# A nanobody against a Methanothrix helix-turn-helix domain protein

Target, a helix-turn-helix domain protein from Methanothrix: MSSDKKAETRWWDGAVGHRYALEVLQHPLRRRMLILIANGIKETDQIAMKLGLAAPLAEYHLQMLEKALVIEQAEGGWGITPTGELYLEHVEAKR

Starting nanobody, numbered sequentially along the chain: QVQLVESGGGPVEAGGSLRLSCAASGRTDSISDMAWFRQAPGKEREFLSVLNWRTGFTSIADSVKGRFTMSRDPAKITVYLQMNGLKPEDTAVYYCAATLLGYESDSDNYLDLFDWGQGTQVTVSS

This is the structural model for those sequences.
């Protein structure tokens, strides 16, 4: 069957982009947010409520995740990206 | 750990301005985010602003947007809170906070993820 080589270069614009995503996911709140979004919690206010965050602090962390290309705006709120799914194994393994 | 020292607080008249500083030392190469909070007597600690250390991107609470601005000086490893148009209800202890890369916590309280400064008192008189 096909290898997992395809689309490899499309996920990265070089070492800076990869390092940025890894750095962003070293923050435990951002890892918890990624897990919530992967499990279908899509709305910013629900994410903030579940984590006990002031709304602008939740928005700050969600913007960091979006800039790292691990989440995106989608129908009904936030959704995990293919890049985010790739990193999700690292997030869950660190727990 | 990182050590945080706030300065610049004090008495000020309503309508006045203050600039708070927070200098970081210790494991400063591991700083992810820096933030400002405040705590008025009898109230819970209130989020004011957060800054991403690598990029300088900031977010600020709606309650102080337009009056307070967060900034940094990377060479001094220092963040600032510029406070304009001060009101008596801004009277509080102001805290600097930092989150380090790779920090882990099982706590349900996100405030436990921060290293905290000692705080600096701001008192706004009418």
């Amino acid at each position: 069957m096909s290898s997992d080589k395809k689309a490899e270069t499309r996920w990265w614009d070089g070492a800076v982009g990869h390092r940025y995503a890894l750095e962003v996911l070293q923050h435990p709140l951002r890892r918890r947010m990624l897990i919530l979004i992967a499990n279908g919690i899509k709305e910013t206010d629900q994410i903030a409520m579940k984590l006990g965050l002031a709304a602008p602090l939740a928005e700050y962390h969600l913007q960091m995740l979006e800039k790292a290309l691990v989440i995106e705006q989608a129908e009904g709120g936030w959704g995990i990206t293919p890049t985010g799914e790739l990193y999700l194994e690292h997030v869950e393994a660190k727990r | 750990q990182v050590q945080l020292v706030e300065s610049g607080g004090g008495p000020v008249e309503a309508g006045g301005s203050l600039r708070l500083s927070c200098a970081a030392s210790g494991r400063t190469d591991s700083i992810s985010d820096m933030a400002w909070f405040r705590q008025a007597p009898g109230k819970e600690r209130e989020f004011l602003s957060v800054l991403n250390w690598r990029t300088g991107f900031t977010s600020i609470a709606d309650s102080v947007k337009g009056r307070f601005t967060m900034s940094r000086d990377p060479a001094k490893i220092t963040v600032y809170l510029q406070m304009n148009g001060l009101k008596p209800e801004d009277t509080a202890v102001y805290y600097c906070a930092a989150t380090l890369l790779g920090y882990e916590s099982d706590s349900d309280n996100y405030l436990d993820l921060f290293d905290w400064g000692q705080g600096t008192q701001v008192t706004v008189s009418s």

All structures and outcomes described here are computed predictions, and none has been tested in the laboratory.

## The end of CDR3

The first candidate, F114Y, ranks better than the starting nanobody. The phenylalanine at this CDR3 position has no lasting contact with the target, while the tyrosine just reaches target L57. In CDR2, binder N52 also gains a hydrogen bond to target Y60. With so little direct contact, the benefit may come from a subtle resettling of the loops. F114Y becomes part of the parent sequence.

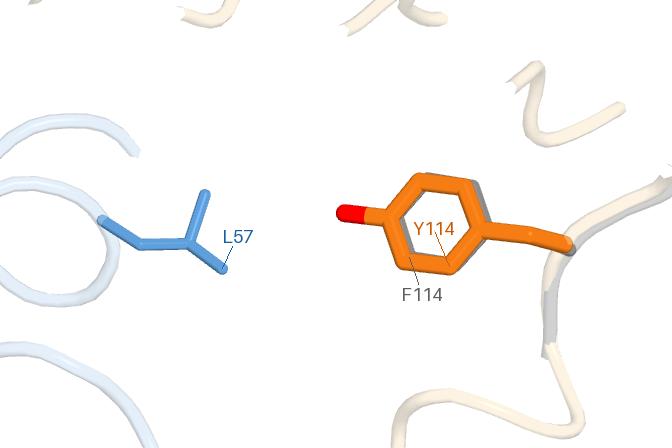
F114Y near target L57, with the old side chain in gray, the new one in orange and target residues in blue. The close-ups each come from a single predicted structure, whose polar contacts are dashed; only those that persist from model to model count as bonds in the text.

Next door, L113Q is expected to hurt. The leucine lies against target P28 and L29, a nonpolar patch at the start of a helix. Glutamine keeps P28 but loses L29, and the backbone hydrogen bond from binder S105 to target R32 disappears. A polar amide is probably a poorer cover for this patch, and the leucine stays.

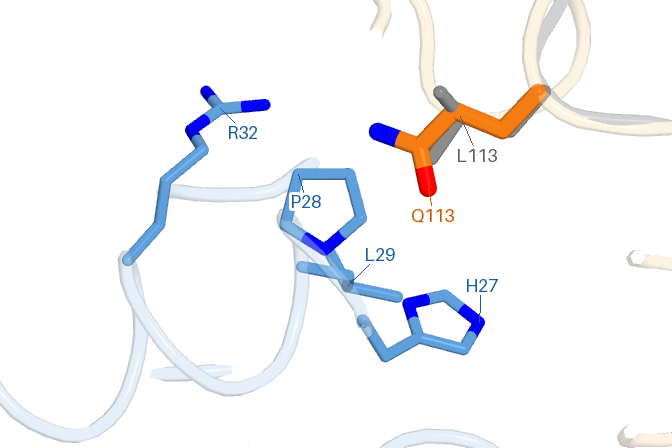
L113Q with target H27, P28, L29 and R32.

## Polar and aromatic contacts of CDR2

With N52L/F57L/S105R, predicted binding is weaker. Binder N52 hydrogen-bonds to target Y60 and rests against Y60 and M64; leucine preserves only the nonpolar contact. Binder F57 leans on target M64, whereas its replacement merely skims Q63, M64 and K67. In CDR3, S105R gives up the backbone hydrogen bond to target R32 for a faint contact with P28, and binder L101 draws away from target Q26. Any of these losses could matter, so no single mutation can be blamed.

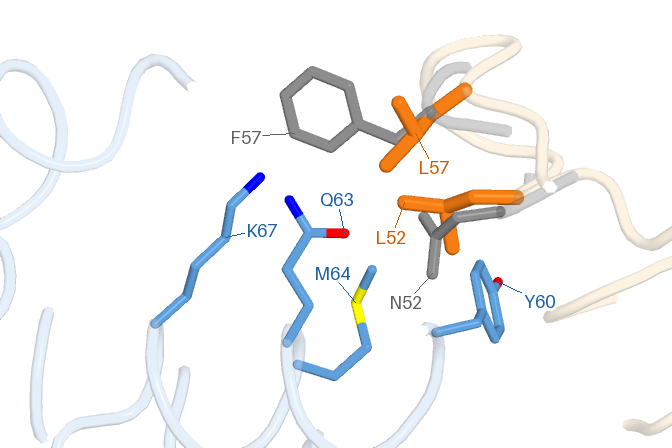
N52L and F57L with target Y60, Q63, M64 and K67.

Predicted affinity falls with R54W. Binder R54, in CDR2, lies along target E23 and forms a salt bridge with it. Tryptophan has no charge to offer the glutamate and finds no consistent contact of its own. Its larger surface evidently cannot stand in for the ion pair.

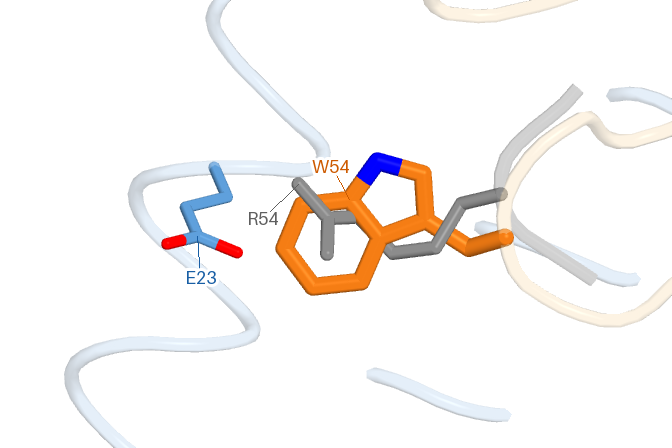
R54W with target E23.

## CDR3 beside target P28 and L29

The candidate L113D ranks worse than the parent sequence. Aspartate forms a salt bridge with target R32, but gives up the leucine's contacts with P28 and L29. Binder S105 loses its backbone bond to R32 and N52 loses its added bond to target Y60, although F57 gains contact with target Q63. Taken with L113Q, this suggests that nonpolar coverage is worth more here than a polar interaction. An exposed salt bridge often yields little, because both charges must shed water to form it.

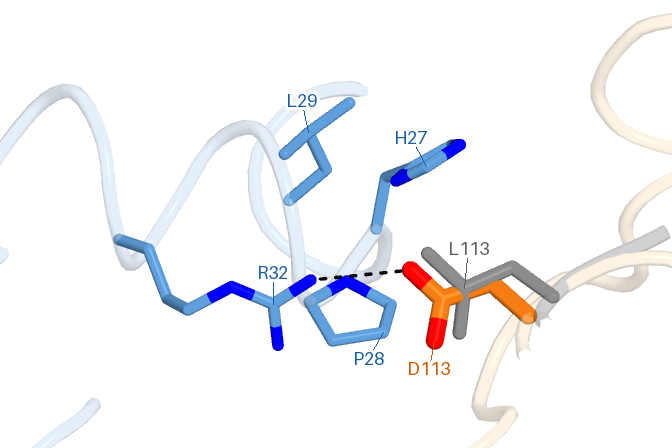
L113D with target H27, P28, L29 and R32.

## Around target Y60

Predicted binding is far weaker with D33P. In the parent sequence, this CDR1 aspartate forms a salt bridge with target R30 and both hydrogen-bonds to and rests against target Y60. Proline can supply neither the charge nor the side-chain hydrogen bond, and it also restricts the backbone. The candidate cannot be placed reliably on the target, so its contacts are unknown, but the result suggests that D33 is an anchor.

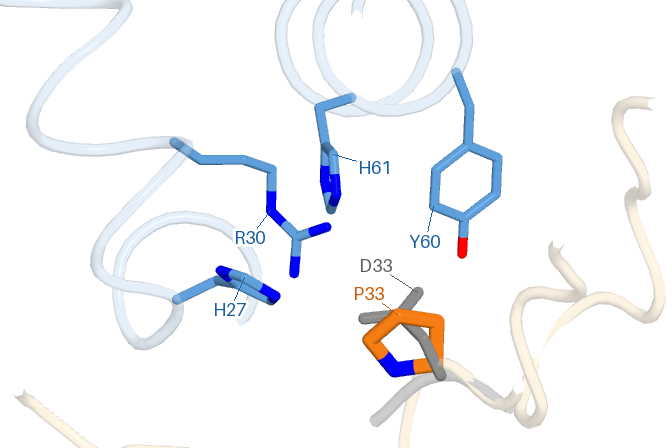
D33P, with the variant laid onto the earlier design's pose, beside target H27, R30, Y60 and H61.

V50F, in CDR2, is expected to hurt severely. The valine fits against target L57 and Y60, which lie a turn apart on one helix. With phenylalanine, the prediction again settles on no trustworthy binding arrangement. Both side chains are hydrophobic, so the likely trouble is size: the space seems too tight for a ring.

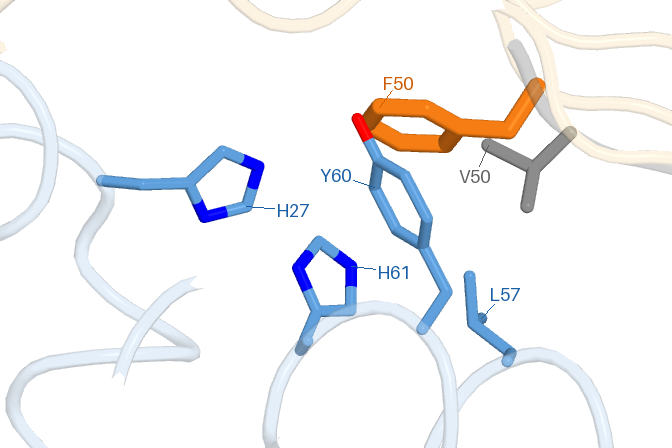
V50F with target H27, L57, Y60 and H61.

Predicted affinity rises with S30R/T58Q/S59A. Binder S30 in CDR1 and T58 in CDR2 have no regular target partners, and their replacements only brush target Q26 and Y60, respectively. S59A removes a hydrogen bond to the backbone of target P56 while keeping contact with Y60. Nearby, binder F57 gains contact with target Q63, and N52 loses its packing and its added hydrogen bond with Y60.

These contacts do not readily explain the gain, and the credit cannot be divided among the mutations. They do show that a design can improve while losing hydrogen bonds. All three mutations join F114Y in the parent sequence.

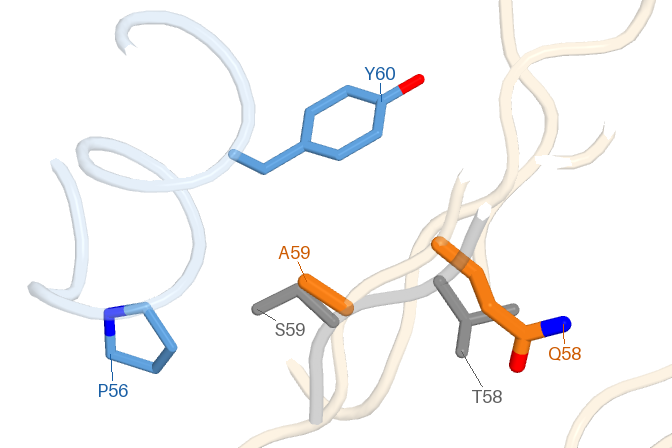
S59A and T58Q with target P56 and Y60.

## Target L53, L57 and E23

The combination V50M/R54K/Y110M ranks far worse. Methionine at binder position 50 still contacts target L57 and Y60. Lysine at 54 keeps the salt bridge with target E23, but loses the arginine's packing and sits close to the like charge of target R19. In CDR3, Y110 spreads across target L29, G52, L53 and L57, whereas methionine reaches only L29 and L53. Binder T55 gains contact with target Y20, while framework F47 loses target A54. Reduced coverage, charge repulsion and crowding at position 50 are all plausible causes, and this candidate cannot separate them.

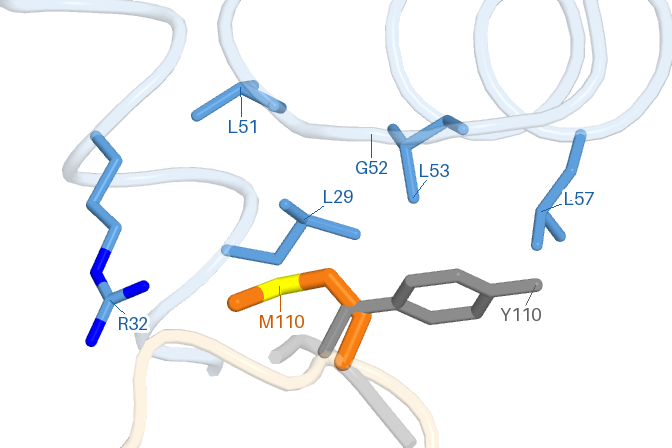
Y110M with target L29, R32, L51, G52, L53 and L57.

## The rim near target Q26

Y103A leaves predicted binding essentially unchanged. This CDR3 tyrosine has only glancing contact with target Q26, P28 and R31, and alanine has the same. The ring therefore seems to contribute little, though removing it brings no advantage, and the parent sequence keeps it.

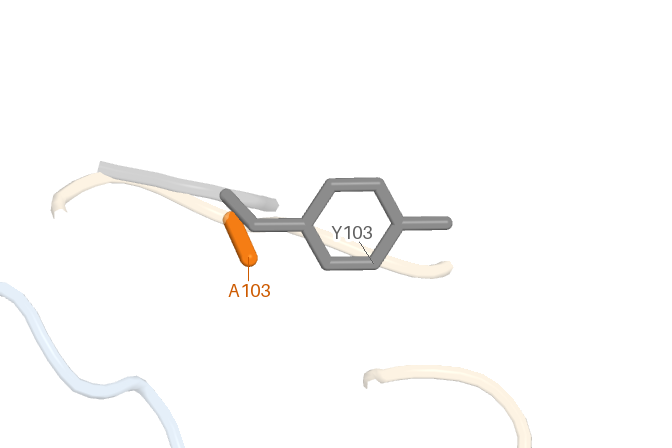
Y103A, with no target residue close enough to be drawn.

Y103S likewise ranks level with the parent sequence. Serine skirts the same target residues, Q26, P28 and R31, and its hydroxyl finds no partner on the target. Aromatic, small nonpolar and small polar side chains all fare alike, as expected of a position whose side chain is largely outside the interface.

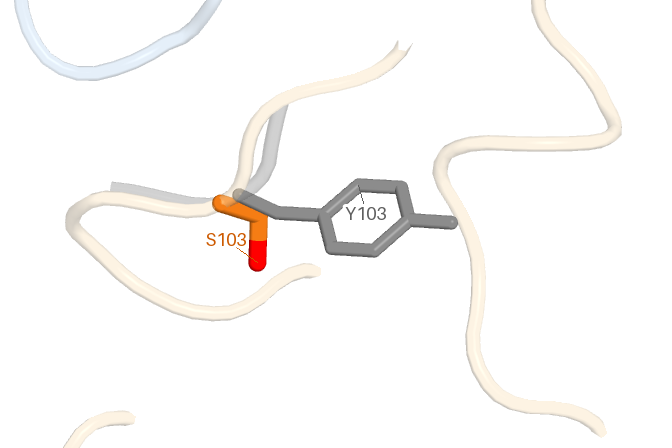
Y103S, with no target residue near enough to appear.

In the binder's CDR1, R30T makes no appreciable difference to predicted affinity. The arginine introduced earlier only grazes target Q26, and threonine loses even that. This suggests that the arginine is not needed for the gain seen with S30R/T58Q/S59A. It nevertheless remains in the parent sequence.

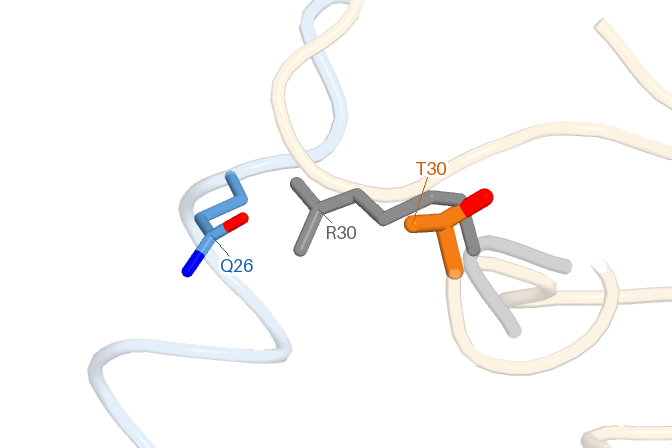
Binder mutation R30T with target Q26.

## Between target L57 and H27

Predicted affinity drops sharply with V50Y. Where valine contacts both target L57 and Y60, tyrosine keeps only L57, and the nanobody moves to a different position on the target. Binder D33 loses its salt bridge with target R30 and all its contact with Y60. New hydrogen bonds form, from D33 to target H27 and from binder N52 and T55 to Y60, but they do not compensate. Every candidate with a larger residue at position 50 fares badly, which supports the idea that bulk here disrupts the fit around Y60.

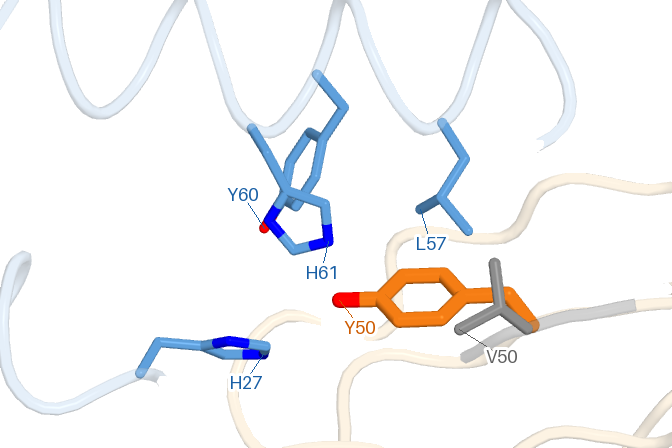
V50Y, with the old binder laid onto the new pose, beside target H27, L57, Y60 and H61.

T99P, near the start of CDR3, is expected to help. Threonine and proline both sit against target H27, so the changes in contact lie elsewhere. Binder D33 now also touches H27, Y103 makes a backbone hydrogen bond to target R31, and L113 extends to target R32. In exchange, binder E104 loses its salt bridge with R31, and R54 keeps its salt bridge with target E23 but no longer lies closely against it.

Proline may hold CDR3 in a shape that suits this surface. Unlike D33P, this mutation removes no hydrogen bond or salt bridge between the replaced side chain and the target. It is carried into the parent sequence.

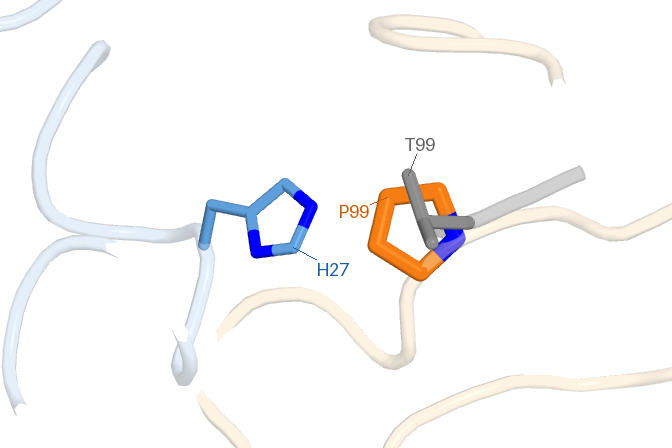
T99P with target H27.

## CDR3 along target Q26 and R32

With G102H, predicted binding is about as strong as before. Binder G102 forms a backbone-to-backbone hydrogen bond with target Q26. Histidine preserves that bond and adds side-chain contact with Q26. The position evidently has room for more than glycine, but the extra contact brings no clear gain.

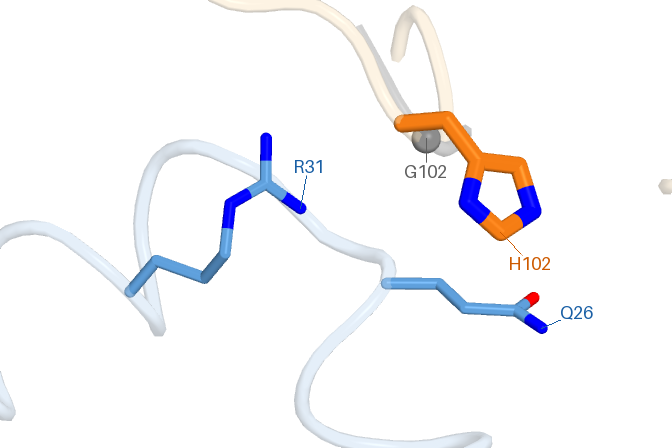
G102H with target Q26 and R31.

G102Y is also expected neither to help nor to hurt. Tyrosine keeps the backbone bond, lies against target Q26 and makes a further hydrogen bond to it. Contacts with a flexible polar residue may do little more than replace contacts with water. The backbone bond is common to every residue tried here, and glycine is retained.

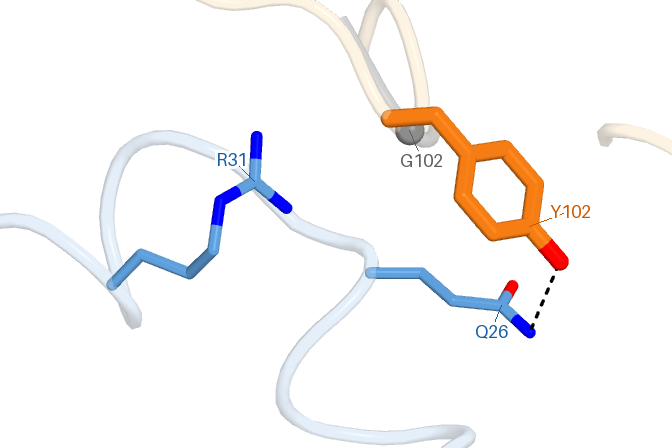
G102Y with target Q26 and R31.

The candidate S107W ranks about the same as the parent sequence. The serine's backbone hydrogen bond to target R32 gives way to tryptophan packing against L29 and R32. Binder L101 gains contact with target H27, but S105 loses its backbone bond to R32 and L113 no longer reaches that residue. The gains and losses appear to cancel, and the mutation is not kept.

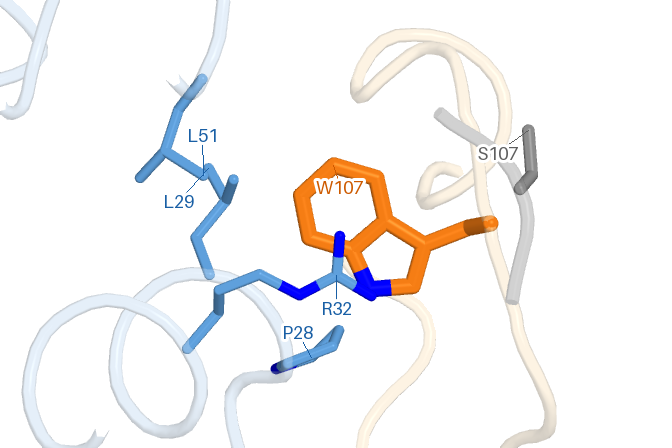
S107W with target P28, L29, R32 and L51.

## The whole interface

The best design carries S30R/T58Q/S59A/T99P/F114Y. It ranks far better than the starting nanobody, and its interface is predicted with confidence.

Final sequence: QVQLVESGGGPVEAGGSLRLSCAASGRTDRISDMAWFRQAPGKEREFLSVLNWRTGFQAIADSVKGRFTMSRDPAKITVYLQMNGLKPEDTAVYYCAAPLLGYESDSDNYLDLYDWGQGTQVTVSS

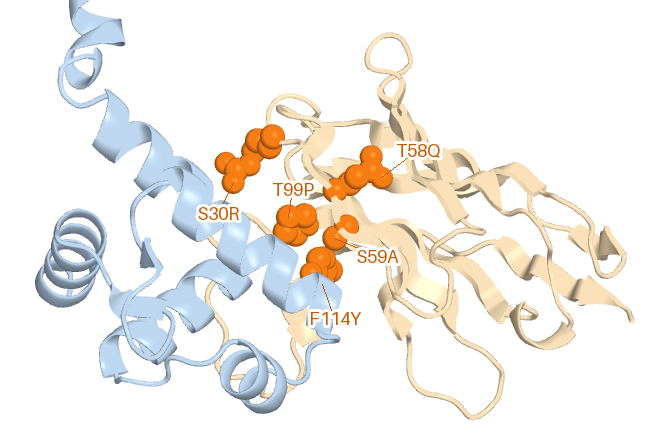
The final complex, with the target in pale blue, the binder in pale orange and the side chains that differ from the start as orange spheres.

The predictions favor a close fit around target Y60. Binder position 33 is best served by aspartate, which pairs with target R30 and hydrogen-bonds to Y60, and position 50 by a compact valine against L57 and Y60. Binder N52, F57 and A59 complete this site, with framework F47 covering target A54, P56 and L57, although none of these is tested alone. At binder position 54, the predictions favor arginine opposite target E23.

In CDR3, they favor proline at 99 against target H27 and leucine at 113 over P28 and L29. Tyrosine does better than phenylalanine at 114, and the broad ring of Y110 appears worth keeping across target L29, G52, L53 and L57. The loop from 102 to 107 meets target Q26, R31 and R32 largely through backbone hydrogen bonds. Binder positions 102, 103 and 107, like 30 in CDR1, tolerate the replacements tried without predicted benefit.

The changes to avoid are an aromatic ring at binder position 50, proline at 33, loss of the positive charge at 54, and a polar or acidic side chain at 113.